The target is a lipoyl-binding domain-containing protein from Thermodesulfobacteriota, and the sequence used here may be just one domain of it.

Target sequence: MITLIQVPRHAAGLMNRVPKKIRRIILIEWLKKDGEPVDDGEPVVVLNTVKASIEMVSEASGHTFHLLKVGDRVVVGDILGVVADNRAEFLEYKKHNLNNLV

The site combines an exposed strand, running from A52 to V57, with a short helix carrying R9, H10, G13 and L14. Nearby are Q6, P8 and several charged loop residues. The binder is a 93-residue minibinder that lays its second strand alongside the target's strand and rests its first helix against the target's helix.

Starting binder: GPISILDRDPRVRVRLGGSRFRLTMSLADFLDFLSFLLENEPDEFDPDEFDRYFELEGVEPPPDSDAEPDPGADEDARREIRRHLRRLRRQRQ

Predicted starting complex, target first:
Amino acid sequence: MITLIQVPRHAAGLMNRVPKKIRRIILIEWLKKDGEPVDDGEPVVVLNTVKASIEMVSEASGHTFHLLKVGDRVVVGDILGVVADNRAEFLEYKKHNLNNLV
Amino acid sequence: GPISILDRDPRVRVRLGGSRFRLTMSLADFLDFLSFLLENEPDEFDPDEFDRYFELEGVEPPPDSDAEPDPGADEDARREIRRHLRRLRRQRQ
């Protein structure tokens, strides 16, 4: 089962009254290594905005796989990584979601 | 790394109810975020039901501070939040 690790919509509100030119969300830390097991409710990733640190927890048990890296600038809705049963499931996810040339 | 900011406000760590994430920010910025929610999400945010939406998990000293945690800081932050919620309720009338 694939569970997405996705920038939450509430991050937009945390940039309230921040000038548009300096609004940013940065992936500053992965708390789980690529492929590391994770339980439901464990912290997985930290994002920073101008005003706040956002620590996200896993919504499933499985293994954490990275799609983005520390230092990447992100926007609401971006998929940072996934929780998957194993690497084969993750690779199949990547194949289908990166194979969107039409 | 730690942010080197001269900010006297304590930082609050808050869990957003129904969400799977925690926020850490200055108390002043958190009060501003509550104002934002009332202005932009009035049907989803009710100041009278703050505990439905938020759980204050802790209060931390300002960044770049060697101060020990203040035992009364949690209650002080809760008092400030309650005061702000009263202001927001009056604005909502």
């Amino acid at each position: 089962m694939i569970t997405l690790i996705q920038v939450p919509r509430h991050a937009a509100g945390l940039m309230n009254r921040v000038p548009k030119k300096i609004r940013r969300i940065i992936l500053i830390e992965w708390l789980k290594k690529d492929g590391e097991p994770v339980d439901d409710g464990e912290p997985v990733v930290v994002l920073n905005t101008v005003k706040a640190s956002i620590e996200m927890v896993s919504e499933a048990s499985g293994h954490t796989f990275h799609l983005l890296k520390v230092g990447d600038r992100v926007v609401v809705g971006d998929i940072l990584g996934v929780v998957a049963d194993n690497r084969a499931e993750f690779l199949e996810y990547k194949k289908h979601n990166l194979n969107n040339l039409v | 790394g730690p942010i080197s900011i001269l900010d006297r406000d304590p930082r609050v760590r808050v869990r957003l109810g129904g969400s799977r994430f925690r926020l850490t920010m200055s108390l002043a910025d958190f009060l501003d975020f509550l104002s934002f929610l009332l202005e932009n999400e009035p049907d989803e945010f009710d100041p009278d039901e703050f505990d439905r939406y938020f759980e204050l998990e802790g209060v931390e000293p300002p960044p770049d501070s060697d101060a020990e945690p203040d035992p009364g800081a949690d209650e002080d932050a809760r008092r400030e939040i309650r005061r702000h919620l009263r202001r927001l309720r009056r604005q909502r009338q």

Every structure and binding effect described here is computed, not measured. Each candidate is made by editing the best design so far, the incumbent, and is compared with it.

## Leucine at 22

What does R22L do in the binder's second strand? Predicted binding is about the same, so the incumbent stays. Leucine gives up arginine's salt bridge to target E55 but keeps the backbone hydrogen bonding with that residue, while binder D29 gains a salt bridge to target K51. The strand pairing seems to matter more here than the charge.

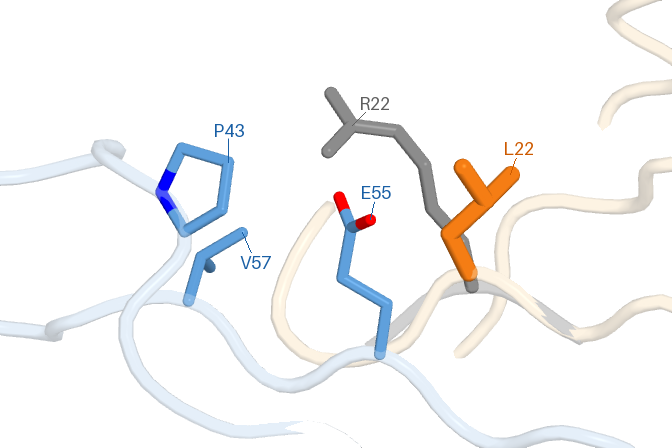
R22L near target P43, E55 and V57, with the old side chain gray, the new one orange and the target's residues blue. Here and below, any dashes link polar atoms that lie close in one sampled model; a bond that most other predictions lack is treated as absent in the text.

## Strand and helix together

How does S19T/R22H/F33L fare? It is predicted to bind worse and is dropped. T19 loses serine's faint contact with target H10, H22 lacks the E55 salt bridge, and L33 no longer reaches target G13 and L14. The binder shifts, and its R20 loses backbone pairing with target V57. No single edit can be blamed.

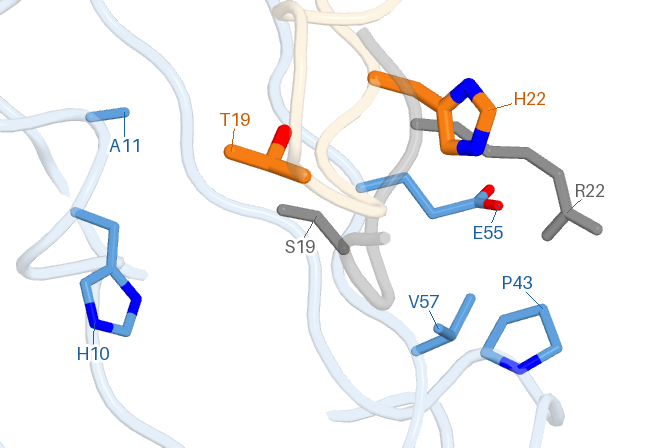
R22H and S19T, with target H10, A11, P43, E55 and V57.

## Glycine at 32

Does D32G, in the first helix, make a difference? Expected affinity hardly moves, and the edit is not kept. Aspartate hydrogen-bonds to target N16 and forms salt bridges with R17 and K51, whereas glycine only grazes N16. Such polar contacts may be worth little because water competes for them.

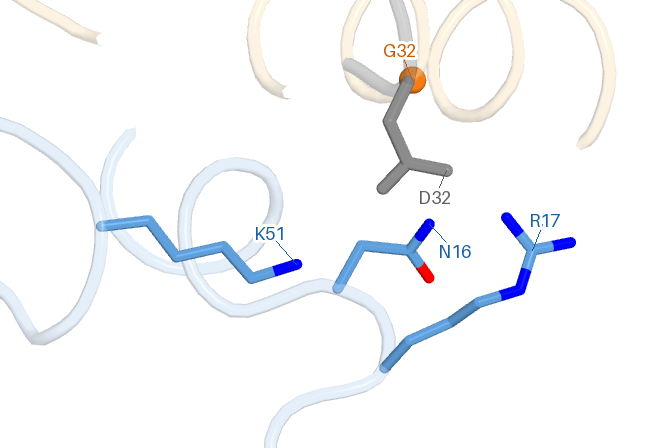
D32G beside target N16, R17 and K51.

## Positions 21, 23 and 41

What happens with F21L/L23K/E41M? This candidate is predicted to bind far worse and is discarded. In the incumbent, F21 nestles among target P8, H10, I54 and M56, L23 touches L14 and I54, and E41 pairs with R9. The edited binder cannot be placed reliably, so its contacts are unknown. Shrinking one hydrophobic side chain and charging its neighbor plausibly spoils the center of the interface.

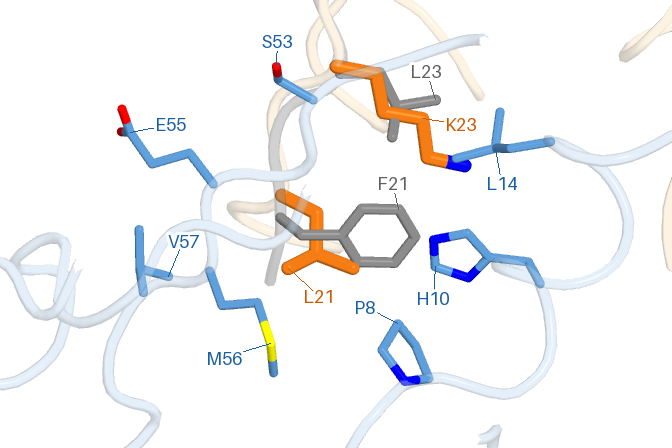
F21L and L23K, with target P8, H10, L14, S53, E55, M56 and V57.

## Glutamine at 33

And F33Q alone? The prediction is essentially unchanged, leaving the incumbent in place. Phenylalanine covers target G13 and L14, and glutamine keeps only L14. The binder shifts: its L23 and M25 leave L14, while its L37 and N40 meet target M15. The new contacts may offset the lost ones.

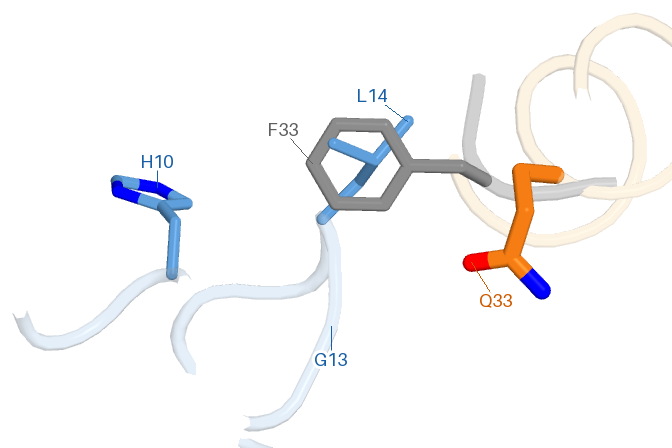
F33Q with target H10, G13 and L14.

## Glutamate at 32

What comes of the longer acid in D32E? It is predicted to bind about as well and is not adopted. Glutamate keeps the salt bridge to target R17 but loses aspartate's links to N16 and K51. As with glycine, losing them appears to cost little.

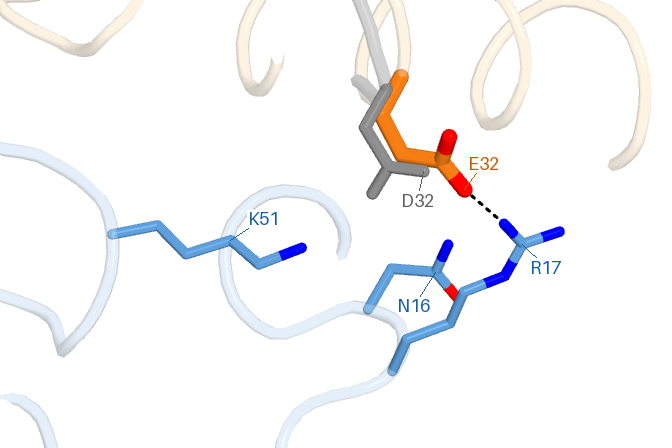
D32E next to target N16, R17 and K51.

## Phenylalanine at 41

How does E41F play out in the loop after the first helix? It is expected to enhance affinity, and the candidate becomes the incumbent. A salt bridge to target R9 gives way to a ring lying against both R9 and H10. Binder L37 and E44 also engage H10, as L16 and F21 release it. Arginine and histidine have flat faces that suit aromatic rings, which may explain why packing beats a charge pair here.

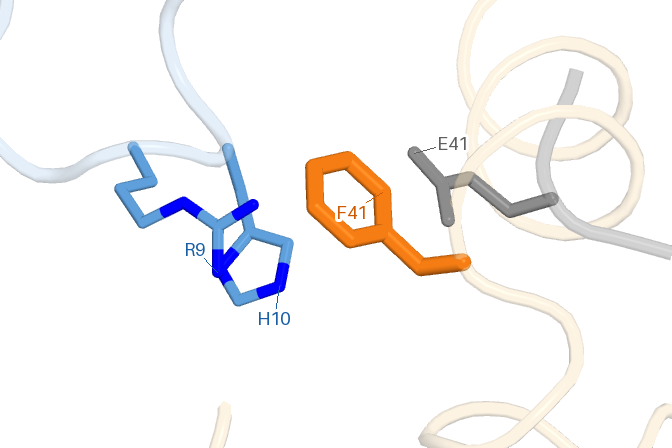
E41F with target R9 and H10.

## Positions 22, 33 and 37

Where does R22K/F33V/L37Y lead? It is expected to reduce affinity, so it is set aside. K22 touches target E55 without a salt bridge, V33 keeps L14 but loses G13, and Y37 adds a hydrogen bond to the backbone of H10. Binder F41 and E44 both lose H10, so the bulkier tyrosine may be displacing them, though its effect is not isolated.

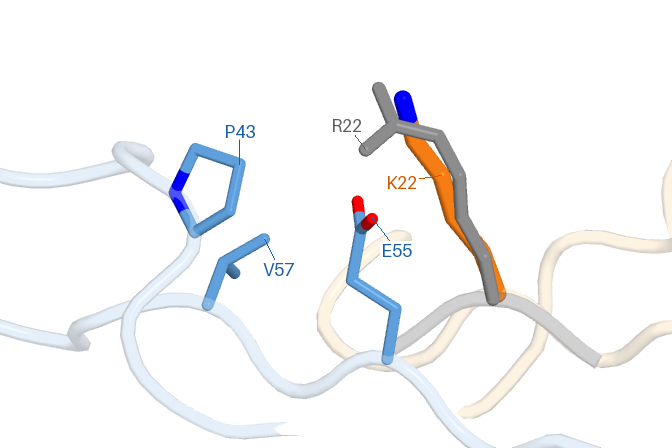
R22K near target P43, E55 and V57.

## Positions 21, 22 and 32

What about F21Y/R22I/D32I? Predicted affinity stays level, and the incumbent stands. Y21 touches target P8, I54 and M56 just as phenylalanine does, suggesting that either ring fits. I22 and I32 replace salt bridges with simple packing against target E55 and R17, respectively, further evidence that those charges are dispensable.

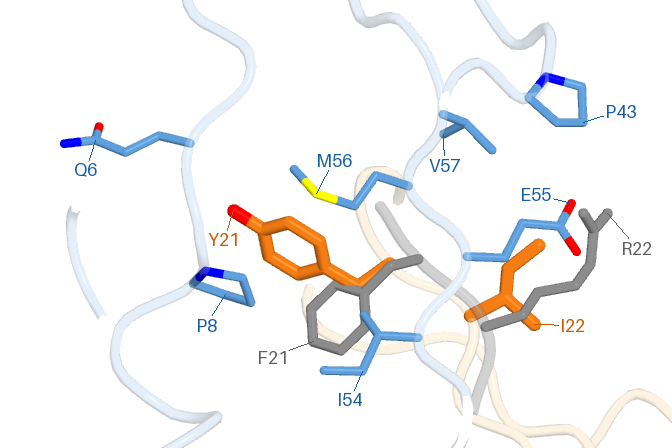
F21Y and R22I, with target Q6, P8, P43, I54, E55, M56 and V57.

## Positions 8, 22 and 33

Does R8Y/R22L/F33Y change the picture? It is predicted to bind much as before and is not carried forward. Binder position 8 stays clear of the target, and L22 again keeps only the backbone pairing. Y33 still covers target G13 and L14 and adds a hydrogen bond to the backbone of H10, with no evident net benefit.

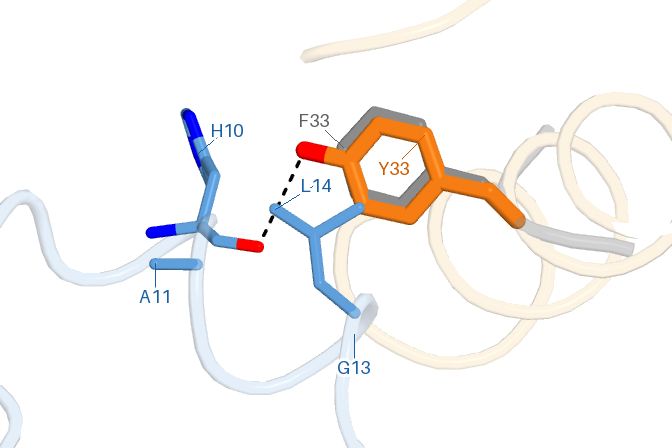
F33Y with target H10, A11, G13 and L14.

## Glutamine at 19

What does S19Q do at the start of the second strand? This candidate is predicted to bind far better and takes over as incumbent. Serine has no lasting contact, but glutamine hydrogen-bonds to the backbone of target Q6 and leans on P8. Next door, binder R20 gains hydrogen bonds with target S58 and E59, and L16 returns to H10. A longer side chain with a polar tip seems to secure this end of the strand.

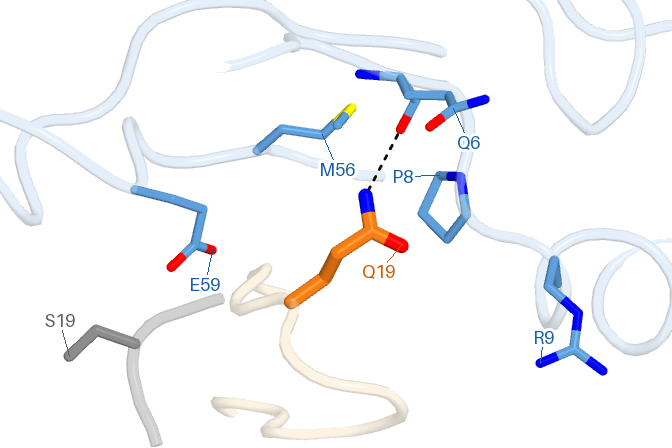
S19Q with target Q6, P8, R9, M56 and E59, the old binder laid onto the new pose.

## Positions 23, 29 and 41

How does L23I/D29W/F41W compare? A large drop in affinity is expected, and the incumbent remains. I23 keeps target L14 but loses I54, W29 trades the K51 salt bridge for packing against R17, V18 and K51, and W41 still meets R9 and H10. Binder Q19 loses its hold on Q6 and P8. The added bulk or altered branching may unseat the strand, but the edits cannot be separated.

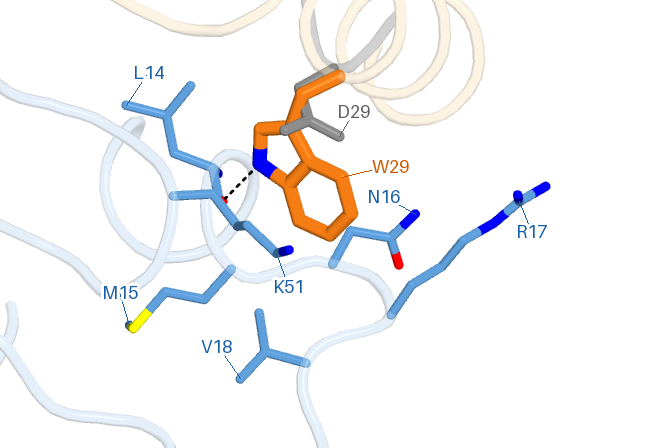
D29W with target L14, M15, N16, R17, V18 and K51.

## Leucine at 19

What follows from Q19L? The binder is predicted to bind worse, so glutamine stays. Leucine cannot form the side-chain hydrogen bond to target Q6, and it leaves P8 for H10. Together with serine, this suggests that position 19 needs both reach and a polar tip.

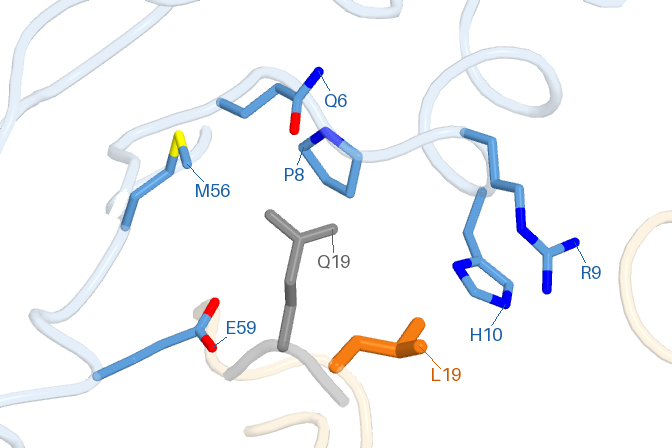
Q19L with target Q6, P8, R9, H10, M56 and E59.

## Positions 8, 10 and 25

What is the effect of R8Y/P10S/M25L? The candidate is predicted to bind better, and all three edits pass into the new incumbent. Binder positions 8 and 10 make no persistent target contact before or after. In the second strand, L25 keeps target A52 but gives up methionine's contacts with L14 and K51. The contacts do not explain the gain, and no one edit can take the credit.

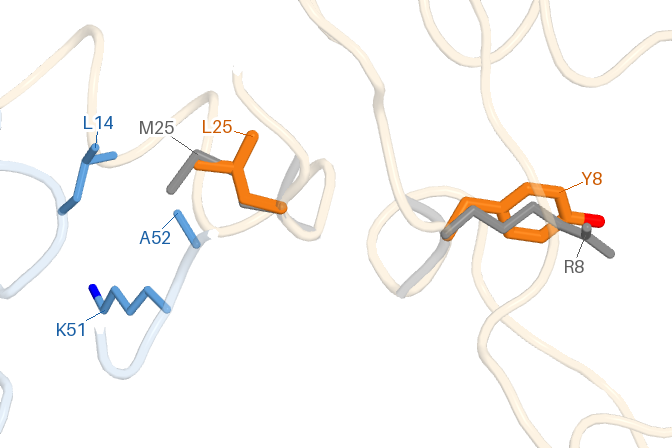
M25L and R8Y, with target L14, K51 and A52.

## Leucine at 22 again

Does R22L behave differently in this setting? Once more, expected affinity is about equal, and arginine stays. Leucine keeps the backbone pairing and rests against target E55 in place of the salt bridge.

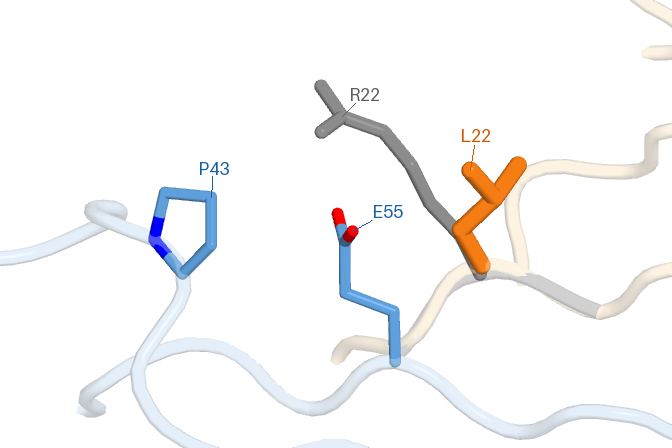
R22L beside target P43 and E55.

## Positions 16, 25 and 41

What does L16N/L25W/F41V bring? It is predicted to bind far worse and is rejected. N16, in the binder's first strand, adds a hydrogen bond to target H10, and W25 reaches L14 as well as A52. V41, however, loses touch with R9 and H10. Removing that ring is a plausible cause given the earlier E41F result, though the other edits may contribute.

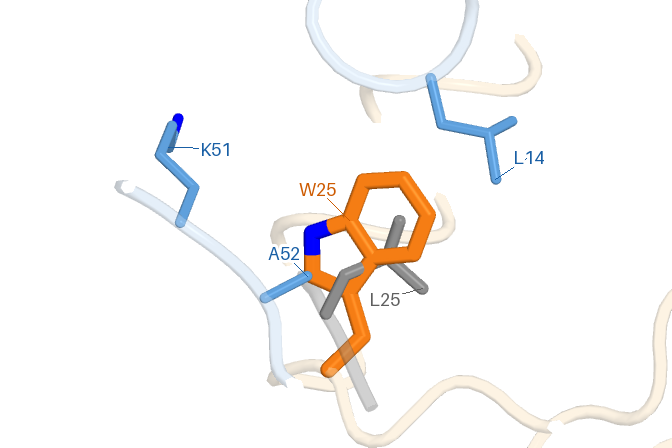
L25W with target L14, K51 and A52.

## Histidine at 18

And G18H, in the turn before the second strand? It is expected to reduce affinity sharply, so glycine is retained. Glycine only brushes target E59, and histidine makes no lasting contact. Yet binder Q19 loses Q6 and P8, and L16 loses H10. Glycine allows backbone angles that other residues resist, so the turn may need it to position its neighbors.

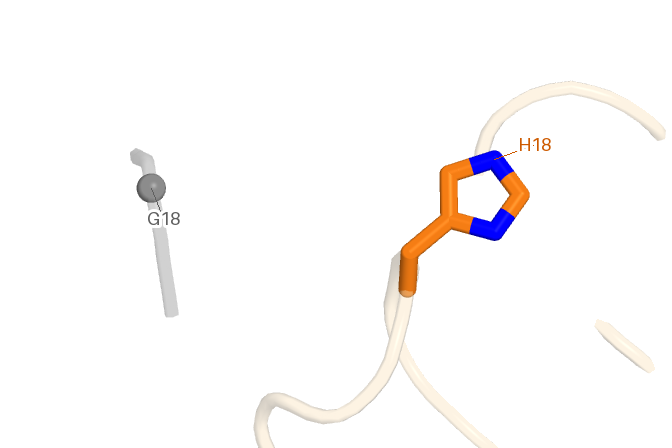
G18H, with the old binder laid onto the new pose and no target residue close enough to be drawn.

## What this target wants

The best design overall carries R8Y/P10S/S19Q/M25L/E41F. It is predicted to bind far better than the start, with a confidently modelled interface.

Final binder: GPISILDYDSRVRVRLGGQRFRLTLSLADFLDFLSFLLENFPDEFDPDEFDRYFELEGVEPPPDSDAEPDPGADEDARREIRRHLRRLRRQRQ

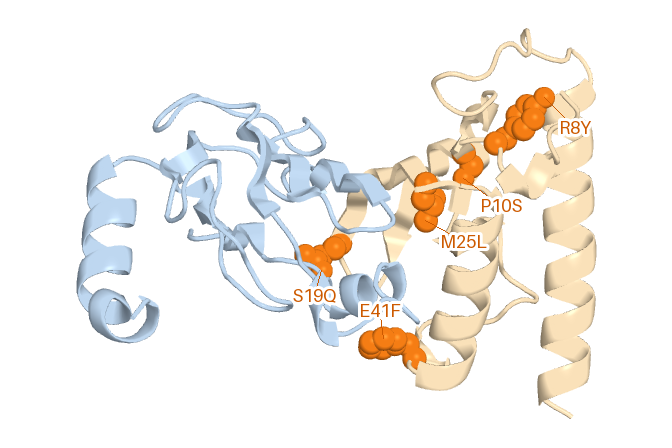
The final complex, with the target pale blue, the binder pale orange and the side chains that differ from the start as orange spheres.

The predictions favor a binder strand whose positions 22 and 24 pair through the backbone with target E55 and S53. Hydrophobic side chains line this strand: an aromatic ring at 21 against target P8, I54 and M56, and leucine at 23 against L14 and I54. Binder F33, F36 and L37 cover the target's helix, although 33 also tolerates tyrosine or glutamine.

The clearest preferences lie at the edges of this patch. Binder position 19 favors glutamine reaching the backbone of target Q6, position 18 favors glycine, and position 41 favors phenylalanine against target R9 and H10. The salt bridges from binder positions 22 and 32 appear optional.

The predictions argue against replacing the turn's glycine or putting a short or nonpolar side chain at 19. A charge at 23, valine at 41 and tryptophan at 25, 29 or 41 also deserve caution, though each was seen only alongside other edits.